# A nanobody against a Methylobacterium carbonic anhydrase

The target is carbonic anhydrase from Methylobacterium symbioticum: MGGLAGCLLCAGTRSFAAEEHHWSYAGATGPDHWGDGDPQALACRAGTEQSPIDIRTTTRASLPRLNLAWKPVAGDVVNNGHTIEVTTPGAGGMDVGGMHYDLVQVHFHAPSEHRIDGRAFPMEAHFVHRHGPSGALGVLGVFLAEGRPNLAFAQVMAAMPERSGGRAPLPAPLALEGLVPASRRYWSYEGSLTTPPCSEIVDWRVCVDPVEVAAADIARFTALYPMNARPIQQANRRFVLVSE

The starting nanobody, numbered sequentially along its chain: QVQLQESGGGLVQAGGSLRLSCAASGRKFSNYDMGWFRQAPGKEREFVAAISSFGGSTKYVDSVKGRFTISRDNSKNTVYLEMNSLKPEDTAVYYCGAMISLGSISDEVDQFFYWGQGTQVTVSS

Predicted structure:
């Protein structure tokens, strides 16, 4: 449709379904521009509870335990053009503070999106959950550090499609609990999705301890996504709580 | 909370057209990807089309590509399904669904949290 002669004909062929908006991590469609000119993504530019943040000053609190009740995942690994995502149909959820959150998907960023006193980890995993009745999101974040091989991460990296839009089944049920530290200590704060539309609907819980993964598996991810992390956002007046 | 109400269903001859509408109530329509699903008697609810809250991205099941068009008007909190070249196998109850946008459009029924009551589409031969 090359602009349909590039004039008033283009105006006569406007279709909401024919055009994709692209966002990315660099350049004219990168994070600095996610909120430009689109009312649906205004929070990306003007939100005051945005994520990720640099976790620096924290307040000790008596926080609920993270009770993970994930089932082995029989889903797909998807290259969605922005990250590698694991789908989690029927894979259970987590219970925190009397609320039940169903697991929706798991995806990855390199480098980590959250920082600790300015330091980033090689990667960060996001376990996205939803509270069915309210639609609120609970995202569990886990830092991935270079070290011992991790079976669960290795399985995802081995199965991931190299092309954007690709989808491949997991060859065997995936035990996601291997991607979470044995310690359930976490930082807790209210924040946002780290991608457009940057909605401020996320109860963030970030594990204090990292999980080790093999350097070769990090390299597999970064060969496809050398950098897919949103820059640090202002913490503003938010409290970041840490479990004792 | 998002409440959804479909309209525009009815009886149409094969080869005909219908336009379904789904009105959403709630202050955060822009936070939601919207989808159309359908359920024929004795079958499970199946994906038809979805449209992102941001970027205008769309996805269709193969059997409707080129015949159906999903669109949304955020100023009216409404999503549409333009259905052309209808076939008897398109007969179903059509449901509008909503899910929180997570940066990528989904065709998976389990990711849609809010549903309308459905509108019947019947295509006679």
């Amino acid at each position: 449709m090359g602009g349909l002669a590039g004039c008033l004909l283009c105006a006569g062929t406007r279709s909401f379904a024919a055009e994709e908006h692209h966002w990315s991590y660099a350049g004219a469609t990168g994070p600095d521009h996610w909120g430009d000119g689109d009312p649906q993504a205004l929070a990306c530019r003007a939100g005051t509870e945005q994520s990720p943040i640099d976790i620096r000053t924290t307040t000790r609190a008596s926080l609920p335990r993270l009770n993970l009740a994930w089932k082995p995942v029989a889903g797909d690994v998807v290259n969605n053009g922005h990250t590698i995502e694991v789908t989690t149909p029927g894979a259970g959820g987590m219970d925190v503070g009397g609320m039940h959150y169903d697991l929706v998907q798991v995806h990855f960023h390199a480098p980590s999106e959250h920082r600790i006193d300015g330091r980033a980890f090689p990667m960060e995993a996001h376990f996205v959950h939803r509270h069915g009745p309210s639609g609120a999101l609970g995202v569990l974040g886990v830092f991935l550090a270079e070290g011992r091989p991790n079976l669960a991460f290795a399985q995802v990296m081995a199965a991931m499609p190299e092309r954007s839009g690709g989808r491949a089944p997991l060859p065997a049920p995936l035990a996601l609990e291997g991607l979470v530290p044995a310690s359930r200590r976490y930082w807790s704060y209210e924040g946002s999705l780290t991608t457009p539309p940057c909605s401020e609907i996320v109860d963030w819980r970030v594990c204090v301890d990292p999980v080790e993964v093999a350097a070769a598996d990090i390299a597999r991810f970064t060969a496809l996504y050398p950098m897919n992390a949103r820059p640090i956002q202002q913490a503003n007046r938010r409290f970041v709580l840490v479990s004792e | 909370q998002v409440q959804l109400q479909e309209s525009g269903g009815g009886l149409v001859q094969a080869g005909g057209s219908l336009r379904l509408s789904c009105a959403a109530s709630g202050r955060k329509f822009s936070n939601y990807d919207m989808g159309w699903f359908r359920q024929a008697p004795g079958k499970e609810r199946e994906f038809v089309a979805a449209i992102s809250s941001f970027g205008g991205s769309t996805k269709y099941v193969d059997s409707v590509k080129g015949r159906f068009t999903i669109s949304r008007d955020n100023s009216k909190n409404t999503v549409y399904l333009e259905m052309n070249s209808l076939k008897p196998e398109d007969t179903a109850v059509y449901y509008c669904g909503a899910m929180i946008s997570l940066g990528s459009i989904s065709d998976e029924v389990d990711q849609f949290f809010y549903w309308g009551q459905g509108t019947q589409v019947t295509v006679s031969s």

All structures and binding outcomes here are computed predictions, not laboratory measurements.

## 1. Position 58

The first candidate has serine in place of the binder's Thr58, a CDR2 residue with no steady target contact. It ranks higher than the starting design and becomes the baseline. Serine makes no steady contact either, so the contacts leave the gain unexplained.

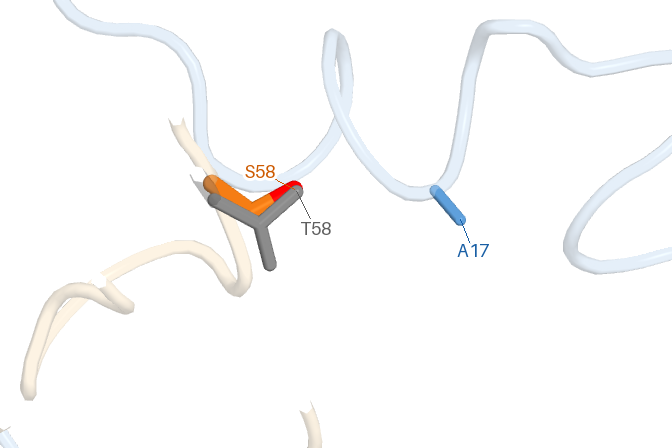
Serine (orange) replaces Thr58 (gray), with the target's Ala17 in blue. These views use one predicted model apiece and draw its polar contacts as dashes; a bond that most other predictions lack is treated as absent in the text.

## 2. Position 56

Valine goes in place of Gly56, another CDR2 residue without a lasting target contact. Computed binding falls sharply, and the baseline stands. The nanobody cannot be placed with confidence. The loop may need a backbone conformation that glycine adopts easily and a branched residue resists.

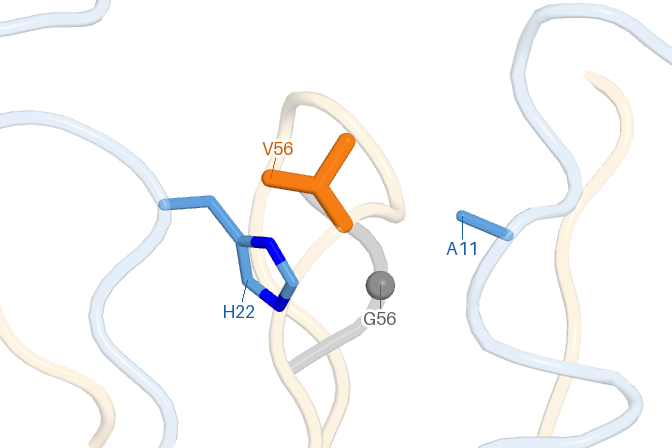
Valine replaces Gly56, shown with the target's Ala11 and His22.

## 3. Position 113

This candidate has histidine in place of Phe113, which lies in CDR3 against the target's Val104 and Arg130. It ranks lower and is set aside. Histidine keeps the contact with Arg130 and adds a hydrogen bond to it, but leaves Val104. The binder's Gln111 also loses Val104, along with its hydrogen bond to the target's Glu85, and the binder's Ser104 loses its bond to His82. A smaller, polar ring probably covers this partly nonpolar patch less well.

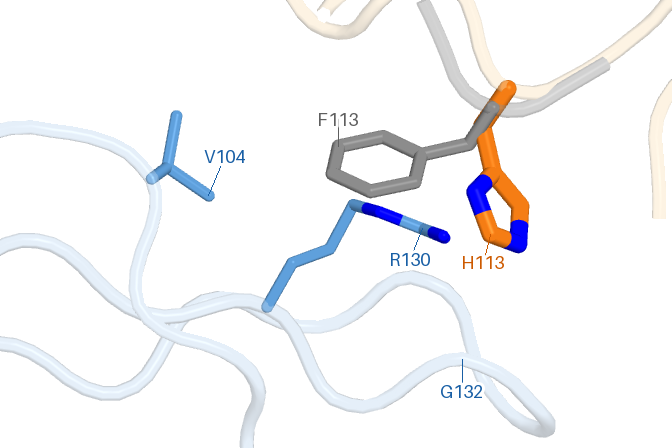
Histidine replaces Phe113, shown with the target's Val104, Arg130 and Gly132.

## 4. Position 55

Leucine is tried in place of Gly55, which grazes the target's His21 and Asp38 from CDR2. The modelled interface improves, making this the baseline. Leucine rests against the target's His21 and His22, and its backbone forms a hydrogen bond with Asp38. The likely benefit is a side chain that reaches surface glycine leaves uncovered, together with a better anchored backbone.

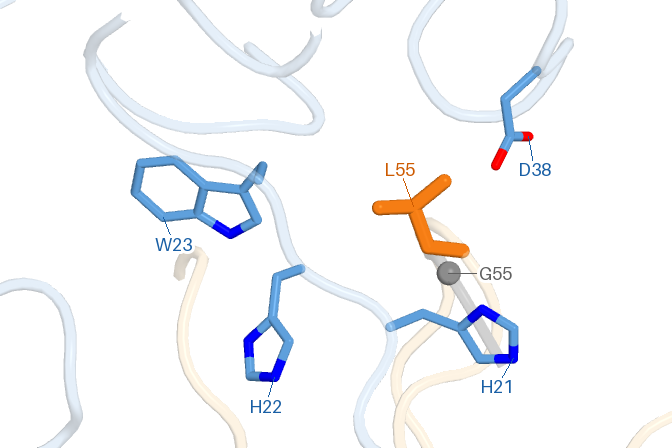
Leucine replaces Gly55, shown with the target's His21, His22, Trp23 and Asp38.

## 5. Position 108

The change is lysine in place of Glu108 in CDR3. The glutamate forms a salt bridge with the target's Arg167 and touches Thr87, although it also sits near the like-charged Asp76. Computed binding goes down steeply, so glutamate stays. Lysine brings a positive charge close to Arg167, and the binder's Ser104 and Gln111 each lose a contact. Turning attraction into repulsion probably outweighs any relief near Asp76.

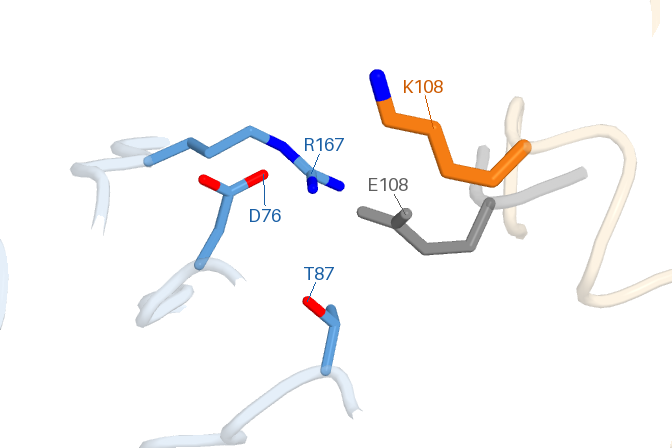
Lysine replaces Glu108, shown with the target's Asp76, Thr87 and Arg167.

## 6. Position 113

Histidine in place of Phe113 is now tested with Leu55 present. The phenylalanine still contacts the target's Val104 and Arg130. This candidate ranks far lower and is dropped. Histidine again bonds to Arg130 and gives up Val104, while the binder's Glu108 and Asp110 lose contact with the target's Thr87 and Pro89, respectively. The added hydrogen bond appears to be a poor exchange for nonpolar packing.

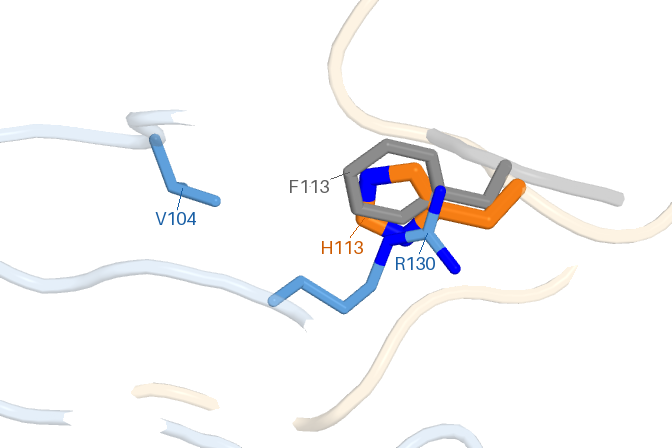
Histidine replaces Phe113, shown with the target's Val104 and Arg130.

## 7. Position 113

Next comes isoleucine in place of Phe113, the ring that spans the target's Val104 and Arg130. The modelled interface deteriorates greatly, and phenylalanine is retained. Isoleucine reaches only Arg130, and the binder's Gln111 loses both Glu85 and Val104. Hydrophobicity alone seems insufficient, since the reach and flat face of the phenyl ring may be needed to meet both partners.

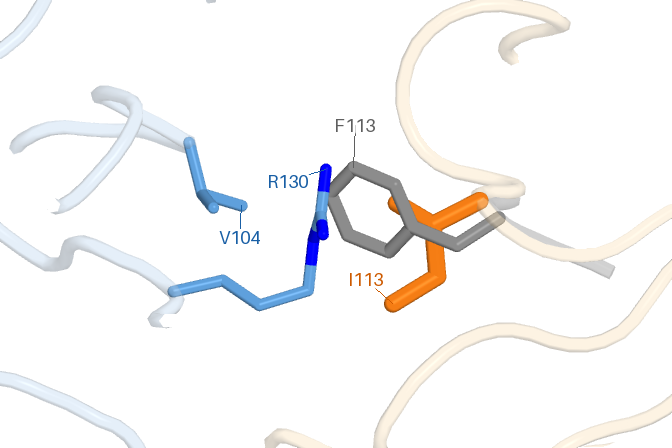
Isoleucine replaces Phe113, shown with the target's Val104 and Arg130.

## 8. Positions 108 and 113

This candidate combines aspartate in place of Glu108 with histidine in place of Phe113. The old residues engage the target's Arg167 and Thr87, and its Val104 and Arg130, respectively. Computed binding goes down, and neither change is kept. Aspartate forms no salt bridge and only brushes Thr87, while histidine once more bonds to Arg130 but misses Val104. Either loss could contribute.

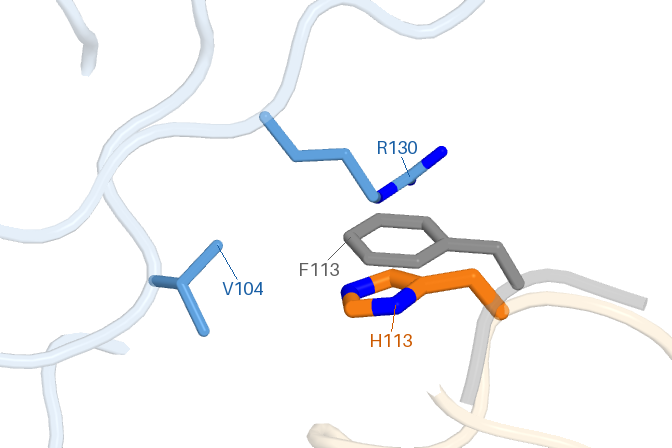
Histidine replaces Phe113, shown with the target's Val104 and Arg130.

## 9. Position 54

Tryptophan goes in place of Phe54, a CDR2 residue nestled among the target's Trp23, Trp34, Asp38, Ala41 and Pro196. The candidate ranks lower, leaving the baseline as it is. Tryptophan keeps Trp23, Ala41 and Pro196 but trades Trp34 and Asp38 for His22 and Gln40. The binder's Ser30 gains a hydrogen bond to Gln40. The shift suggests that the larger ring cannot settle into the space phenylalanine fills.

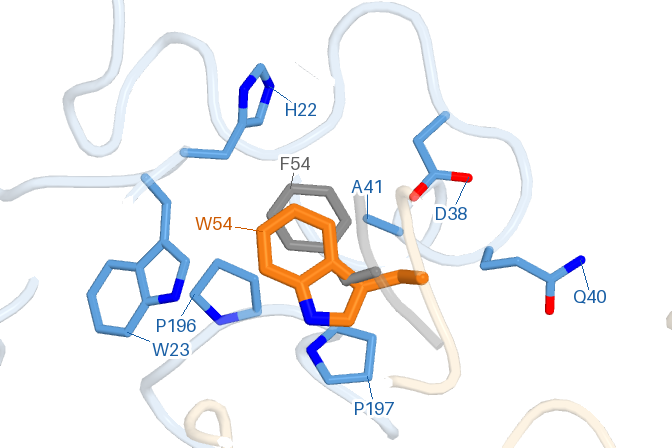
Tryptophan replaces Phe54, shown with the target's His22, Trp23, Asp38, Gln40, Ala41, Pro196 and Pro197.

## 10. Positions 56 and 102

Here serine is in place of Gly56, which skims the target's His21, and proline is in place of Leu102. That CDR3 leucine touches the target's Val128 and makes a backbone hydrogen bond with Thr195. Computed binding plunges, and both changes are discarded. No reliable arrangement of the complex emerges. Proline restricts the backbone and lacks an amide hydrogen, while serine takes away glycine's freedom, so either could distort its loop.

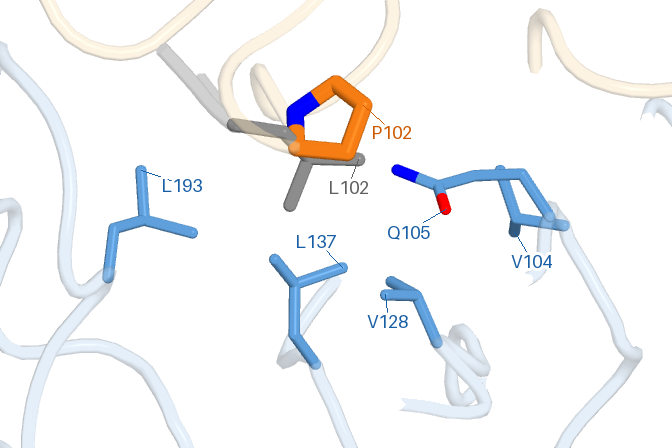
Proline replaces Leu102, shown with the target's Val104, Gln105, Val128, Leu137 and Leu193.

## 11. Position 108

Aspartate in place of Glu108 is now tested alone, at the residue that pairs with the target's Arg167 and rests on Thr87. The modelled interface deteriorates, so the baseline holds. The salt bridge disappears, Thr87 is only grazed, and the binder's Gln111 loses a hydrogen bond to the backbone of the target's Val104. Aspartate has the same charge but is one methylene shorter, apparently too short to reach the arginine.

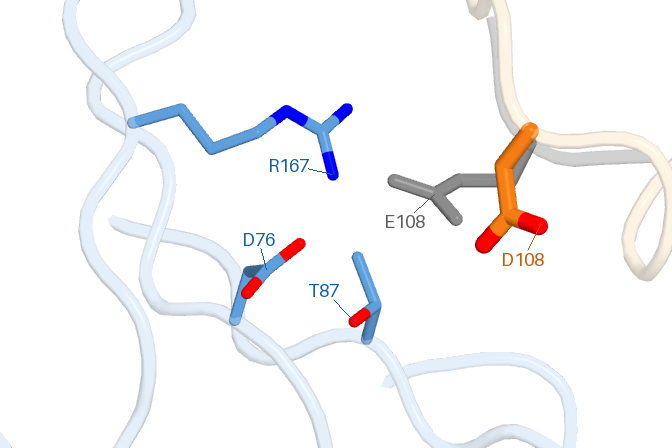
Aspartate replaces Glu108, shown with the target's Asp76, Thr87 and Arg167.

## 12. Positions 57 and 58

This candidate has glutamate in place of Ser57 and threonine in place of Ser58, restoring the original residue there. Ser57 lightly touches the target's Glu20, His21 and His22, while Ser58 has no steady partner. Computed binding goes up, and both changes enter the baseline. Glutamate merely brushes His22 and threonine has no steady contact, but the binder's Leu55 now also meets the target's Trp23. CDR2 may sit a little differently, though neither change can be credited alone.

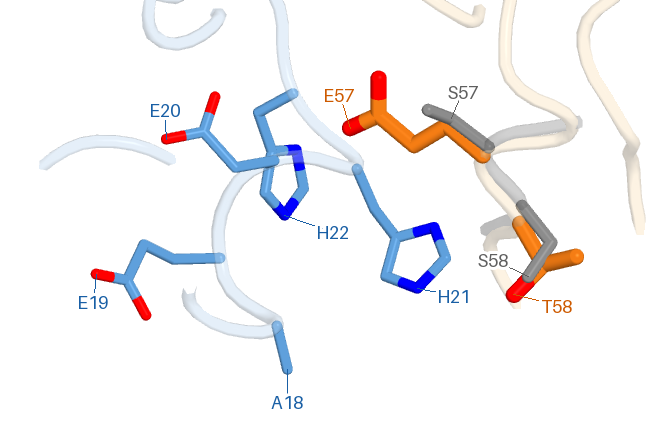
Glutamate and threonine replace Ser57 and Ser58, shown with the target's Ala18, Glu19, Glu20, His21 and His22.

## 13. Positions 53, 57 and 107

The changes are aspartate in place of Ser53, asparagine in place of Glu57 and alanine in place of Asp107. In CDR2, Ser53 grazes the target's Gln40 and Pro197, and Glu57 grazes His22. In CDR3, Asp107 forms a salt bridge with the target's Arg167.

The candidate ranks higher and takes over as the baseline. Asp53 lies against Gln40, Asn57 bonds to the backbone of His21, and Ala107 has no steady contact. The binder's Asn31 in CDR1 gains a hydrogen bond to the backbone of Gln40 and a contact with Pro197. These gains may outweigh the losses, which include the Asp107 salt bridge and Phe54's contact with Trp34. The separate effects of the changes are unknown.

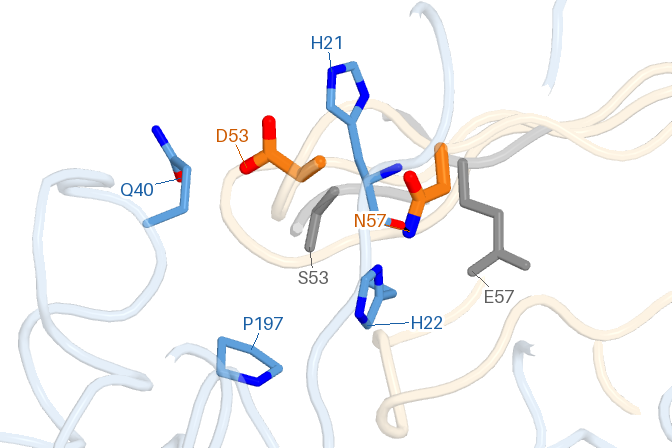
Asparagine replaces Glu57 and aspartate replaces Ser53, shown with the target's His21, His22, Gln40 and Pro197.

## 14. Positions 30, 55 and 108

This candidate carries asparagine in place of Ser30, proline in place of Leu55 and glutamine in place of Glu108. Ser30, in CDR1, just reaches the target's Gln40. Leu55 covers His21 and His22 and makes backbone hydrogen bonds with His21 and Asp38, while Glu108 engages Arg167 and Thr87.

The modelled interface deteriorates severely, and none of the changes is adopted. Asn30 has no steady partner, Pro55 keeps only His22, and neutral Gln108 keeps Thr87 without the salt bridge. The binder's Phe54, Phe113 and Tyr114 also lose contacts. The missing backbone bonds and charge pair are plausible causes, but they cannot be separated.

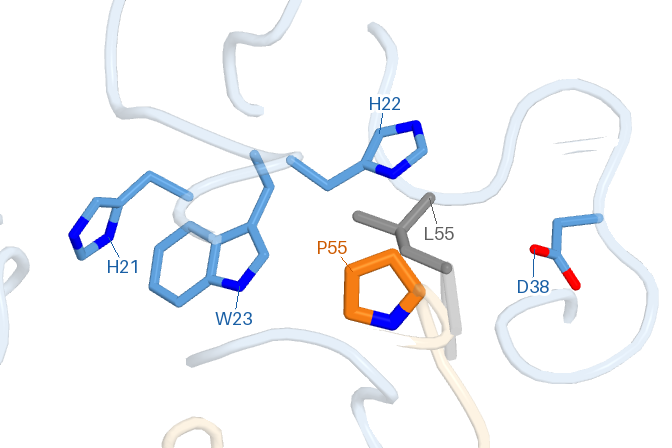
Proline replaces Leu55, shown with the target's His21, His22, Trp23 and Asp38.

## 15. Position 55

Glutamine is tried in place of Leu55, which lies on the target's His21 and His22 and bonds through its backbone to His21 and Asp38. Computed binding is essentially unchanged, and leucine stays. Glutamine loses His21 but keeps the His22 contact and the Asp38 bond, and adds a hydrogen bond to the backbone of His22. A polar side chain of similar reach seems to serve about as well here.

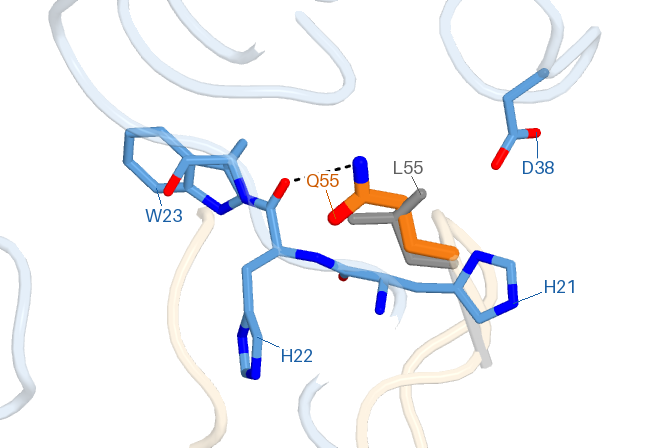
Glutamine replaces Leu55, shown with the target's His21, His22, Trp23 and Asp38.

## 16. Position 103

Isoleucine goes in place of Gly103, whose backbone in CDR3 forms a hydrogen bond with the target's Trp23. The candidate ranks much lower and is not kept. Isoleucine touches the target's Trp23, His82, Thr83, His107 and Thr195, but the backbone bond is gone. The binder's Leu102 loses its bond to Thr195, its Ser104 switches its hydrogen bond from His82 to Asn80, and Phe113 leaves Val104. The added bulk probably displaces the loop, costing more than the new contacts return.

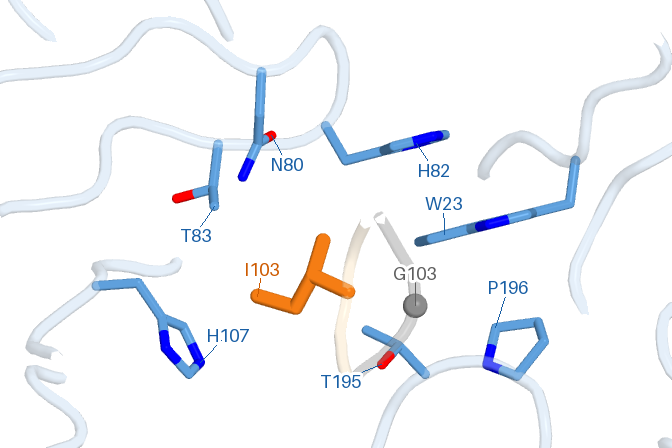
Isoleucine replaces Gly103, shown with the target's Trp23, Asn80, His82, Thr83, His107, Thr195 and Pro196.

## The resulting design

The best design is candidate 13: QVQLQESGGGLVQAGGSLRLSCAASGRKFSNYDMGWFRQAPGKEREFVAAISDFLGNTKYVDSVKGRFTISRDNSKNTVYLEMNSLKPEDTAVYYCGAMISLGSISAEVDQFFYWGQGTQVTVSS

It differs from the start by Asp53, Leu55, Asn57 and Ala107. It ranks far higher, and its interface is predicted with confidence.

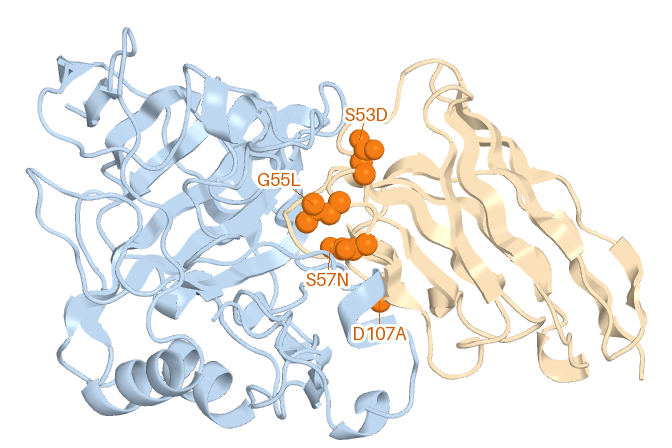
The whole final complex, with the target in pale blue, the binder in pale orange and the side chains that differ from the start as orange spheres.

## What this target wants

In CDR2, the predictions favor phenylalanine at 54, against the target's Trp23 and Pro196, and glycine at 56. Position 55 suits leucine or glutamine, reaching the target's His22 with the backbone bonded to Asp38. Asp53, Asn57 and the CDR3 residue Ala107 are favored as a group.

In CDR3, they favor glycine at 103, with the backbones of Leu102 and Gly103 bonded to the target's Thr195 and Trp23. Position 108 calls for glutamate, which has both the charge and the length to pair with the target's Arg167. Position 113 calls for phenylalanine, spanning the target's Val104 and Arg130.

The predictions argue against branched side chains at 56 and 103, a larger ring at 54, a shorter or positive residue at 108, and histidine or isoleucine at 113. Proline at 55 or 102 is suspect, though it was tested only alongside other changes. New contacts are not expected to help when they displace the packing and backbone hydrogen bonds already in place.